Scientist: The target is the Fe2+/Zn2+ uptake regulation protein from Pseudomonadota.

Target sequence: MSLTVHQQRVWSLLQQAEGPMSAYALLEHLRTDGFNAPTQVYRALEKLARQGLVHRLESLNAYVACREDGCDAGDFKAYAICDHCGRVEESARADLGRDLRQWMDGQDFKLQRPVIELHGICRGCDPDRQGQD

Starting minibinder: QRLSRETVLVEVRVELDRSFDVDPENAQLFVHLLGSPEVQVVTPRLEREGDRRFFVFHFRVPRGSRFNVDVWMRDDDGREYWASRSRRTAVEVR

Structure prediction before any mutation:
């Protein structure tokens, strides 16, 4: 619940960002807020991640703010990443989570932590969808 | 528990340009184990091999782990250098 001023600034920047941001990018944007070294950014990110407010995209080594909707009510989160423009859409489906667990149980594997990062091309970058509508 | 007891030592060496005048306190390496929100912060030792100078970073990770490494340095002019790399450990020999 209680965030320091620095933690709040990092979170706000990620909430306003049009795509994921690396720790480097965050540091560059936050220098006027008193950030002088990457450690300050990483410590804020750790705290925010532990609280479920930000998510690290492992394939990009970059961070996004978590959306605040019903998807946190037990849904698995999937992140769709556009390799052209860098936009990321967060999506969550409870049935997907249950289906993945059941599938892995049938393989004698206990699924504990899914990482679902989908790389592709968004609607605006897909030439096959250009000119439609 | 066997993975949690066995770690491997990883060495990262960064060669410094002759004109690069940096206190080791102005260089940091960040280790991100995949699947963890935690970040390990490592400071280097300065080592010399003849006229060549290196920041040498040592850290331990669990055997077989996957991790990312970010290296940050700031020179005396305030210029910053940033590099990232992903690694998977194999069995290490010390």
């Amino acid at each position: 619940m209680s965030l320091t001023v620095h933690q709040q600034r990092v979170w706000s920047l990620l909430q306003q960002a049009e795509g994921p941001m690396s720790a480097y990018a965050l540091l560059e944007h936050l220098r006027t807020d008193g950030f002088n070294a990457p450690t300050q950014v990483y410590r804020a990110l750790e705290k925010l991640a532990r609280q479920g407010l930000v998510h690290r995209l492992e394939s990009l080594n970059a961070y996004v703010a978590c959306r605040e909707d019903g998807c946190d009510a037990g849904d698995f989160k999937a992140y769709a990443i556009c390799d052209h423009c860098g936009r990321v859409e967060e999506s969550a489906r409870a049935d997907l989570g249950r289906d993945l667990r059941q599938w892995m149980d049938g393989q004698d594997f206990k699924l504990q932590r899914p990482v679902i990062e989908l790389h592709g091309i968004c609607r605006g970058c897909d030439p096959d969808r250009q000119g439609q509508d | 528990q066997r993975l949690s007891r066995e770690t491997v030592l990883v060495e990262v060496r960064v060669e410094l340009d002759r004109s690069f005048d940096v206190d080791p306190e102005n260089a940091q390496l960040f280790v991100h184990l995949l699947g963890s929100p935690e970040v390990q912060v490592v400071t280097p030792r300065l080592e010399r091999e003849g006229d060549r100078r290196f920041f040498v970073f040592h850290f331990r990770v669990p055997r077989g782990s996957r991790f990312n490494v970010d290296v940050w340095m700031r020179d005396d002019d305030g210029r910053e250098y940033w590099a990232s790399r992903s690694r998977r450990t194999a069995v290490e020999v010390r």

Colleague: All structures and binding effects here are computed, and none is measured.

Scientist: The first step changes the binder's glutamine 28 to arginine, leucine 34 to phenylalanine, proline 37 to glycine and tryptophan 72 to phenylalanine. Is that deleterious to binding?

Colleague: Yes, it is predicted to be, so the starting design remains the template. Arg28 loses the hydrogen bond that glutamine makes to target Thr39. Phe34 and Phe72 still pack against target Glu58 and Pro38, respectively. Gly37 may loosen its loop, but the individual effects can't be separated.

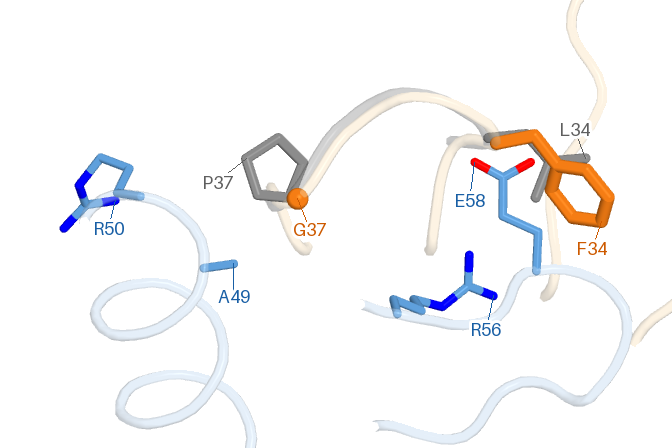
Leucine 34 to phenylalanine and proline 37 to glycine near target Ala49, Arg50, Arg56 and Glu58, with old side chains gray, new ones orange and target residues blue. Only one of the repeated predictions is pictured each time, with dashes for its possible hydrogen bonds; the text counts only contacts that most of the models share.

Scientist: Are phenylalanine 30 to leucine and tryptophan 82 to glutamine likely to strengthen binding?

Colleague: No, they probably weaken it greatly, and no reliable complex is predicted. In the template, both rings rest on target Pro38 and Tyr42, with Phe30 also reaching target Thr39 and Trp82 reaching target Tyr24. A smaller aliphatic group and a polar amide presumably cover this largely hydrophobic patch poorly.

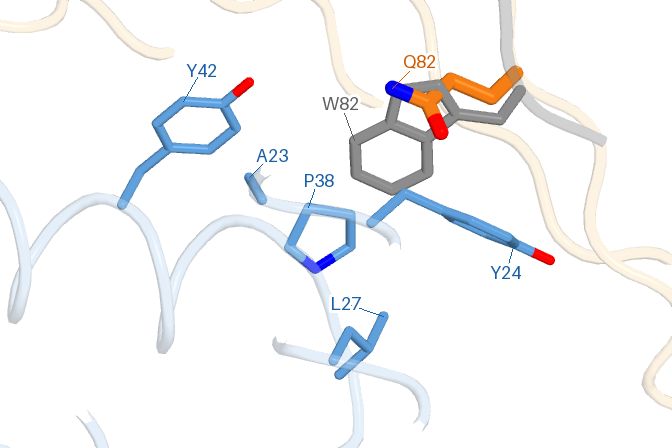
Tryptophan 82 to glutamine, with target Tyr24, Leu27, Pro38 and Tyr42.

Scientist: Are histidine 32 to methionine and valine 39 to isoleucine an upgrade over the template?

Colleague: Yes, a predicted upgrade, and this becomes the template. Met32, on a strand, packs against target Tyr42 and Arg56 as histidine does. Ile39, in a loop, keeps valine's packing against target Tyr42 and Glu46, though a backbone hydrogen bond to target Arg43 drops out. Binder Asp70 now also packs against that tyrosine. The more hydrophobic pair may fit around its ring more snugly.

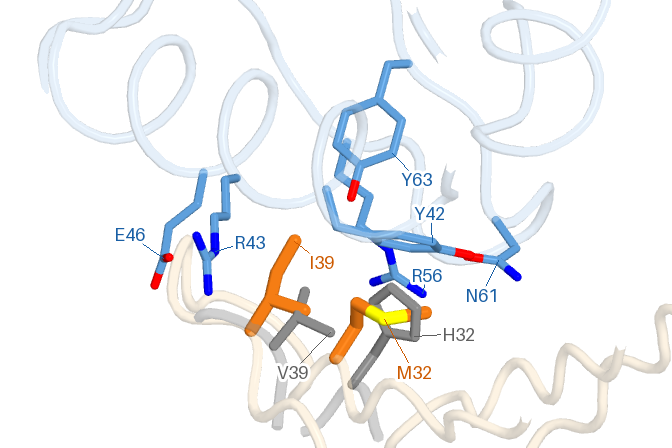
Histidine 32 to methionine and valine 39 to isoleucine, with target Tyr42, Arg43, Glu46 and Arg56.

Scientist: Do aspartate 23 to arginine and leucine 29 to alanine harm binding?

Colleague: No, they are predicted to be neutral, and the template stays. Neither the loop position 23 nor the strand position 29 has a lasting contact with the target, before or after.

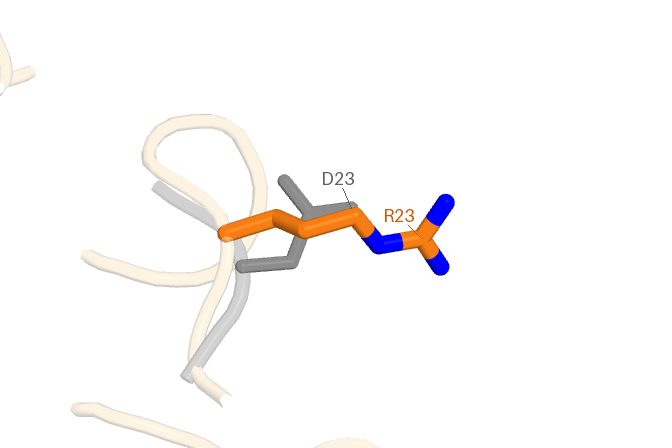
Aspartate 23 to arginine, with no target residue close enough to draw.

Scientist: What about glutamine 28 to phenylalanine, glycine 35 to glutamine, serine 36 to alanine and aspartate 70 to glycine? Is stronger binding likely?

Colleague: No, much weaker binding is expected, with no dependable docking. The template's Gln28 hydrogen-bonds to target Thr39, and its Asp70 to target Tyr42 and Asn61. Neither replacement side chain can do that. Gly35 makes backbone bonds to target Glu58 and Arg113, which a larger residue might disturb, while Ser36 only grazes that arginine.

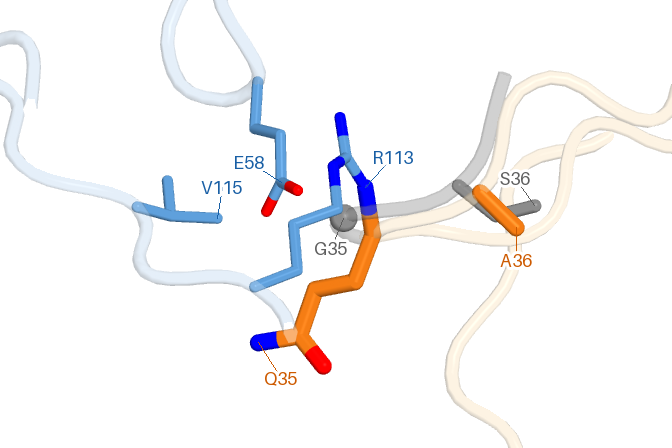
Glycine 35 to glutamine and serine 36 to alanine, with target Glu58, Arg113 and Val115.

Scientist: Do phenylalanine 30 to lysine, glutamate 38 to leucine, aspartate 70 to glutamate and serine 84 to alanine improve on the template?

Colleague: No, they are a large predicted downgrade, and the binder's placement becomes uncertain. Lysine puts a charge where a ring covers target Pro38 and Tyr42. Leucine cannot keep the salt bridge to target Arg50, and glutamate may be too long for Asp70's hydrogen bonds. Ser84 only brushes target Asn61, so it seems the least likely cause.

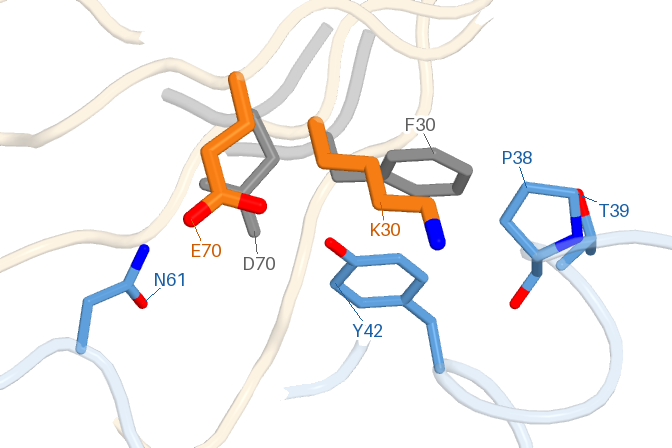
Phenylalanine 30 to lysine and aspartate 70 to glutamate, laid onto the template's pose, with target Pro38, Thr39, Tyr42 and Asn61.

Scientist: Are leucine 46 to phenylalanine and valine 91 to proline deleterious?

Colleague: No, they are neutral in the prediction and aren't kept. One lies on a strand and the other in a loop, and neither engages the target in either form.

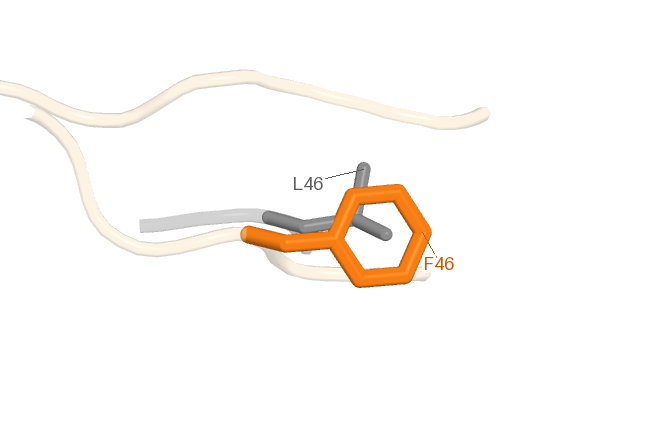
Leucine 46 to phenylalanine, with no target residue within drawing range.

Scientist: Are methionine 32 to histidine and histidine 58 to arginine likely to tighten binding?

Colleague: No, they probably weaken it. His32 still meets target Tyr42 and Arg56, but binder Ile39 loses its packing against target Glu46. Position 58 of the binder has no steady target contact either way, so I infer that methionine is the better fit at 32, although the paired change leaves some doubt.

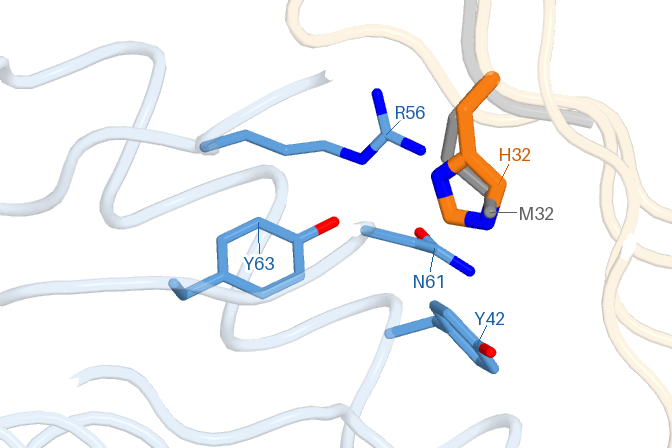
Methionine 32 to histidine, with target Tyr42, Arg56, Asn61 and Tyr63.

Scientist: Take glutamine 28 to glutamate, arginine 60 to tyrosine, arginine 74 to leucine and arginine 87 to glycine. Is that an upgrade?

Colleague: No, it is a steep predicted downgrade, without a credible bound arrangement. Leucine removes Arg74's proximity to the like-charged target Arg31, but also its hydrogen bond to the backbone of target Asn36. Glutamate adds a charge where Gln28 bonds to target Thr39. Arg60 and Arg87 make no steady target contact, though the overall shift toward negative charge could matter.

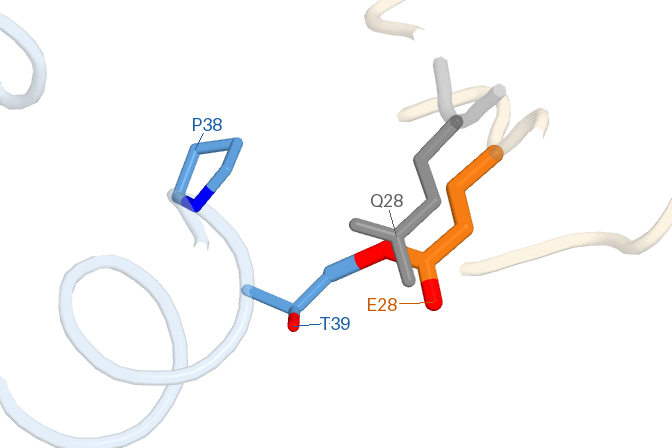
Glutamine 28 to glutamate, with target Pro38 and Thr39.

Scientist: Do leucine 34 to glycine and glycine 35 to alanine hurt binding?

Colleague: No, the predicted effect is neutral, so the template holds. Position 34 trades packing against target Glu58 and Val115 for a backbone hydrogen bond to target Arg56. Ala35 keeps the backbone bond to target Glu58 but loses the one to Arg113. This loop apparently can do without the leucine side chain.

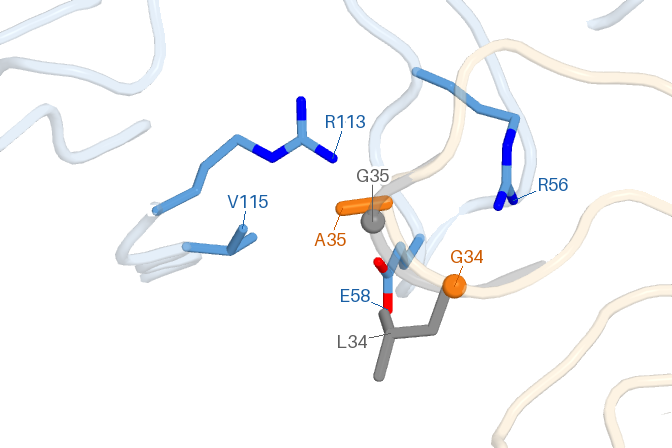
Leucine 34 to glycine and glycine 35 to alanine, with target Arg56, Glu58, Arg113 and Val115.

Scientist: Are leucine 33 to valine, leucine 34 to alanine, valine 41 to isoleucine and valine 93 to proline likely to strengthen binding?

Colleague: Yes, likely, and all four enter the template. Val33 gains a backbone hydrogen bond to target Arg56, which leucine only skims. Ile41 packs against target Arg43, whereas valine just grazes target Thr39. Ala34 gives up leucine's packing, binder Phe30 loses its contact with target Thr39, and position 93 stays clear of the target. A backbone bond to target Arg56 also appears with glycine at 34, so less bulk there may let the strands approach, but no substitution can be credited alone.

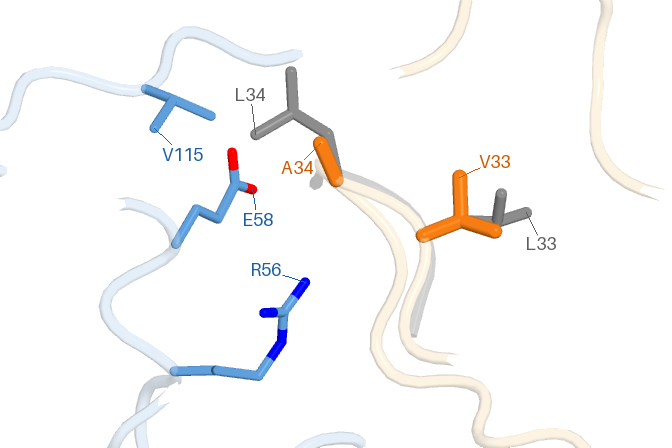
Leucine 33 to valine and leucine 34 to alanine, with target Arg56, Glu58 and Val115.

Scientist: Do phenylalanine 30 to tyrosine, proline 37 to valine, isoleucine 41 to methionine and glutamate 80 to isoleucine make an upgrade?

Colleague: No, the prediction is a sideways move, and they aren't kept. Tyr30 adds a hydrogen bond to the backbone of target Thr39, while binder Gln28 loses its bond to that residue. Val37 packs against target Ala49 and Arg50 like proline. Met41 loses the packing with target Arg43. Ile80 gives up a salt bridge to target Arg31 but avoids the like charge of target Glu28. Binder Trp72 gains contacts as Trp82 sheds some, so gains and losses may cancel.

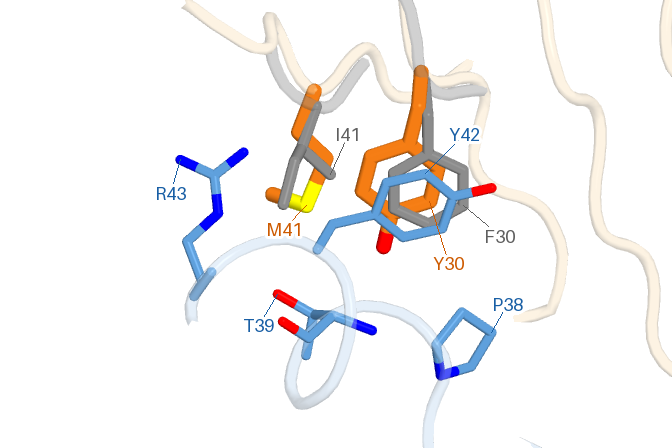
Phenylalanine 30 to tyrosine and isoleucine 41 to methionine, with target Pro38, Thr39, Tyr42 and Arg43.

Scientist: Are arginine 2 to proline and valine 22 to alanine detrimental?

Colleague: No, computed binding is about the same, and so the template is unchanged. Both are loop positions with no persistent target contact before or after.

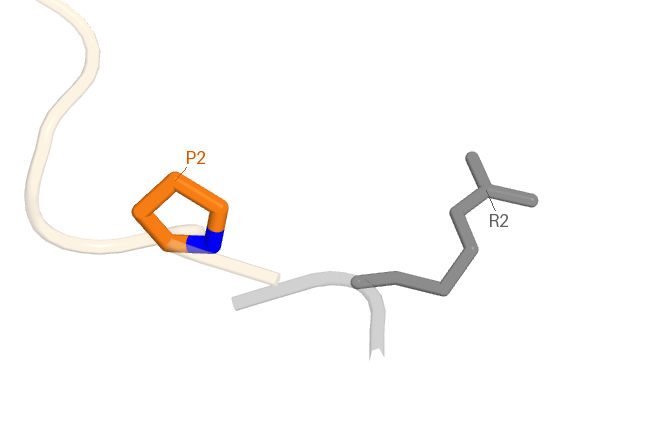
Arginine 2 to proline, with the old binder laid onto the new pose and no target residue near enough to draw.

Scientist: Should glutamate 38 to valine and isoleucine 39 to serine strengthen binding?

Colleague: No, they probably weaken it. Val38 packs against target Glu46 but forfeits the salt bridge to target Arg50. Ser39 hardly reaches target Tyr42, Arg43 and Glu46, which isoleucine holds through packing and backbone hydrogen bonds. The loop seems to benefit from the charge, the hydrophobic bulk or both.

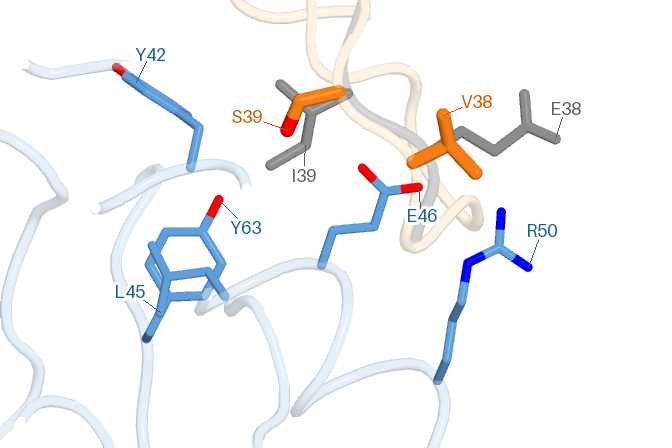
Glutamate 38 to valine and isoleucine 39 to serine, with target Tyr42, Glu46 and Arg50.

Scientist: Are serine 65 to alanine and threonine 89 to alanine an upgrade?

Colleague: No, they are a sideways move in the model and are left out. These loop hydroxyls have no steady partner on the target, and the alanines find none either.

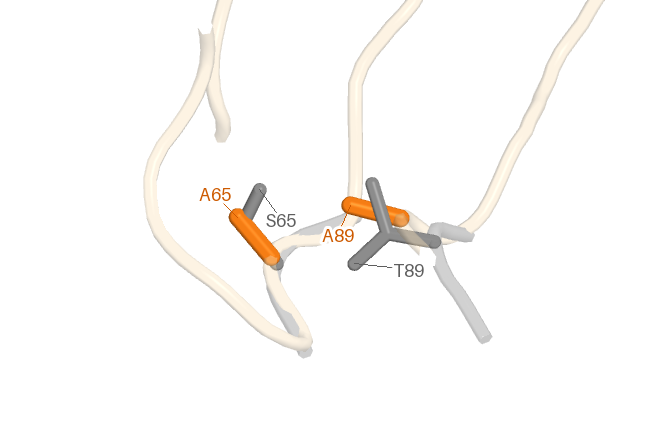
Serine 65 to alanine and threonine 89 to alanine, with no target residue close enough to show.

Scientist: Are phenylalanine 30 to tyrosine, glutamate 38 to glutamine, aspartate 70 to asparagine and tryptophan 72 to isoleucine deleterious?

Colleague: Yes, severely so in the prediction. Gln38 loses the salt bridge to target Arg50. Yet Asn70 keeps the hydrogen bonds to target Tyr42 and Asn61, Ile72 still packs against target Pro38, and Tyr30 adds bonds to target Thr39. Since Tyr30 also appears in a neutral step, the lost charges or the lost indole ring are likelier causes. The contacts don't fully explain so large a drop.

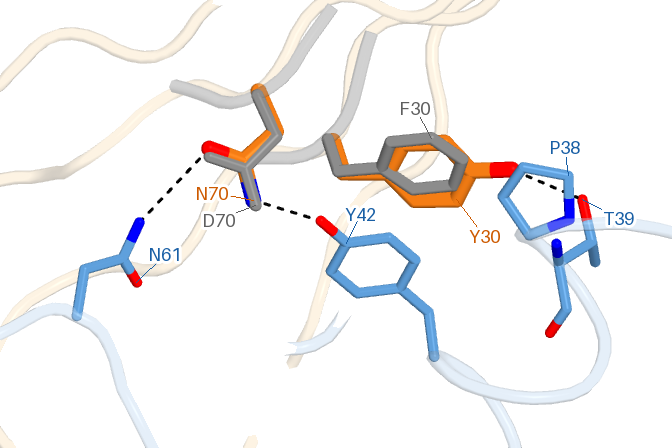
Phenylalanine 30 to tyrosine and aspartate 70 to asparagine, with target Pro38, Thr39, Tyr42 and Asn61.

Scientist: Are glycine 35 to arginine and isoleucine 39 to proline likely to help binding?

Colleague: No, they probably weaken it greatly. Arg35 packs against target Arg113 and Val115 but loses the backbone bond to that arginine. Pro39 still packs, but the backbone bonds to target Arg43 and Glu46 vanish, plausibly in part because proline has no amide hydrogen and restricts the loop. Binder Glu38 also ends up near the like-charged target Glu46, and binder Ile41 leaves target Arg43.

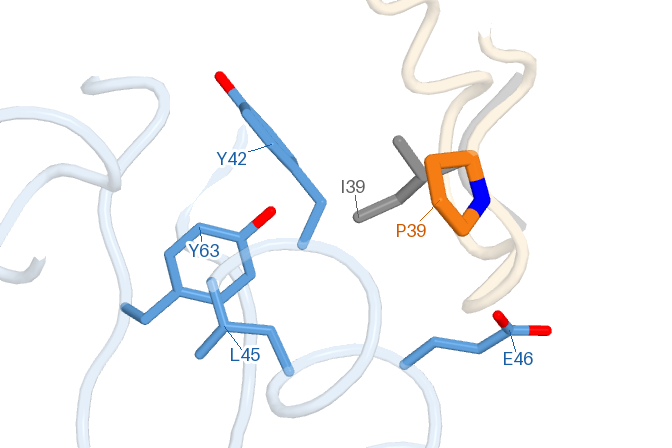
Isoleucine 39 to proline, with target Tyr42, Leu45, Glu46 and Tyr63.

Scientist: Do proline 37 to methionine and tryptophan 82 to phenylalanine improve on the template?

Colleague: No, they are predicted to be a sideways move. Met37 keeps the packing against target Ala49 and Arg50. Phe82 retains target Tyr24 but loses Leu27, Pro38 and Tyr42. Binder Trp72 picks up target Tyr24 and Leu27, which may compensate for the smaller ring.

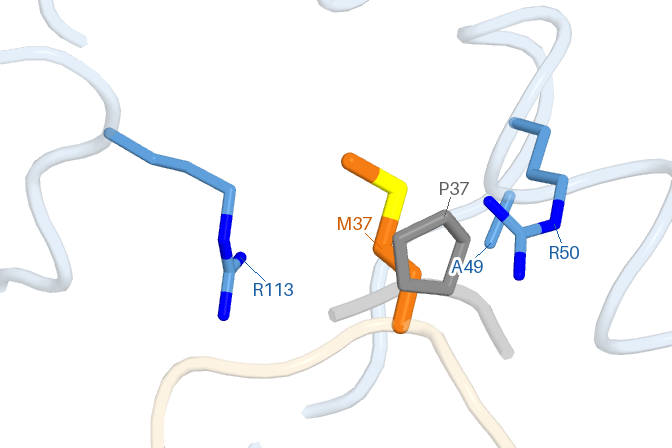
Proline 37 to methionine, with target Ala49, Arg50 and Arg113.

Scientist: Which design comes out best overall?

Colleague: The template from step eleven, which carries Met32, Val33, Ala34, Ile39, Ile41 and Pro93. It has a confidently modelled interface and is predicted to bind far better than the start.

Final sequence: QRLSRETVLVEVRVELDRSFDVDPENAQLFVMVAGSPEIQIVTPRLEREGDRRFFVFHFRVPRGSRFNVDVWMRDDDGREYWASRSRRTAVEPR

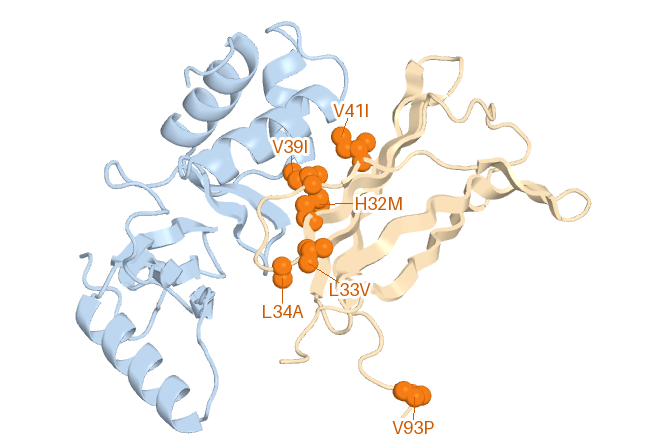
The whole final complex, with the target pale blue, the binder pale orange and side chains that differ from the start as orange spheres.

Scientist: What does this target want from a binder?

Colleague: The predictions favor hydrophobic cover around target Tyr24, Pro38 and Tyr42, supplied by aromatic rings at binder positions 30, 72 and 82, methionine at 32 and isoleucine at 39. Binder Pro37 and Ile41 extend the packing along the target's helix, though both can be replaced in neutral steps. Small residues at 34 and 35 suit the backbone bonding to target Arg56, Glu58 and Arg113.

They also favor keeping the binder's Glu38 for target Arg50, Asp70 for target Tyr42 and Asn61, and Gln28 for target Thr39. Every step replacing one of these fares worse, although always alongside other substitutions. On the same shared evidence, avoid nonaromatic residues at 30, 72 and 82, long side chains at 35, and serine or proline at 39. Changes confined to positions away from the interface make little predicted difference.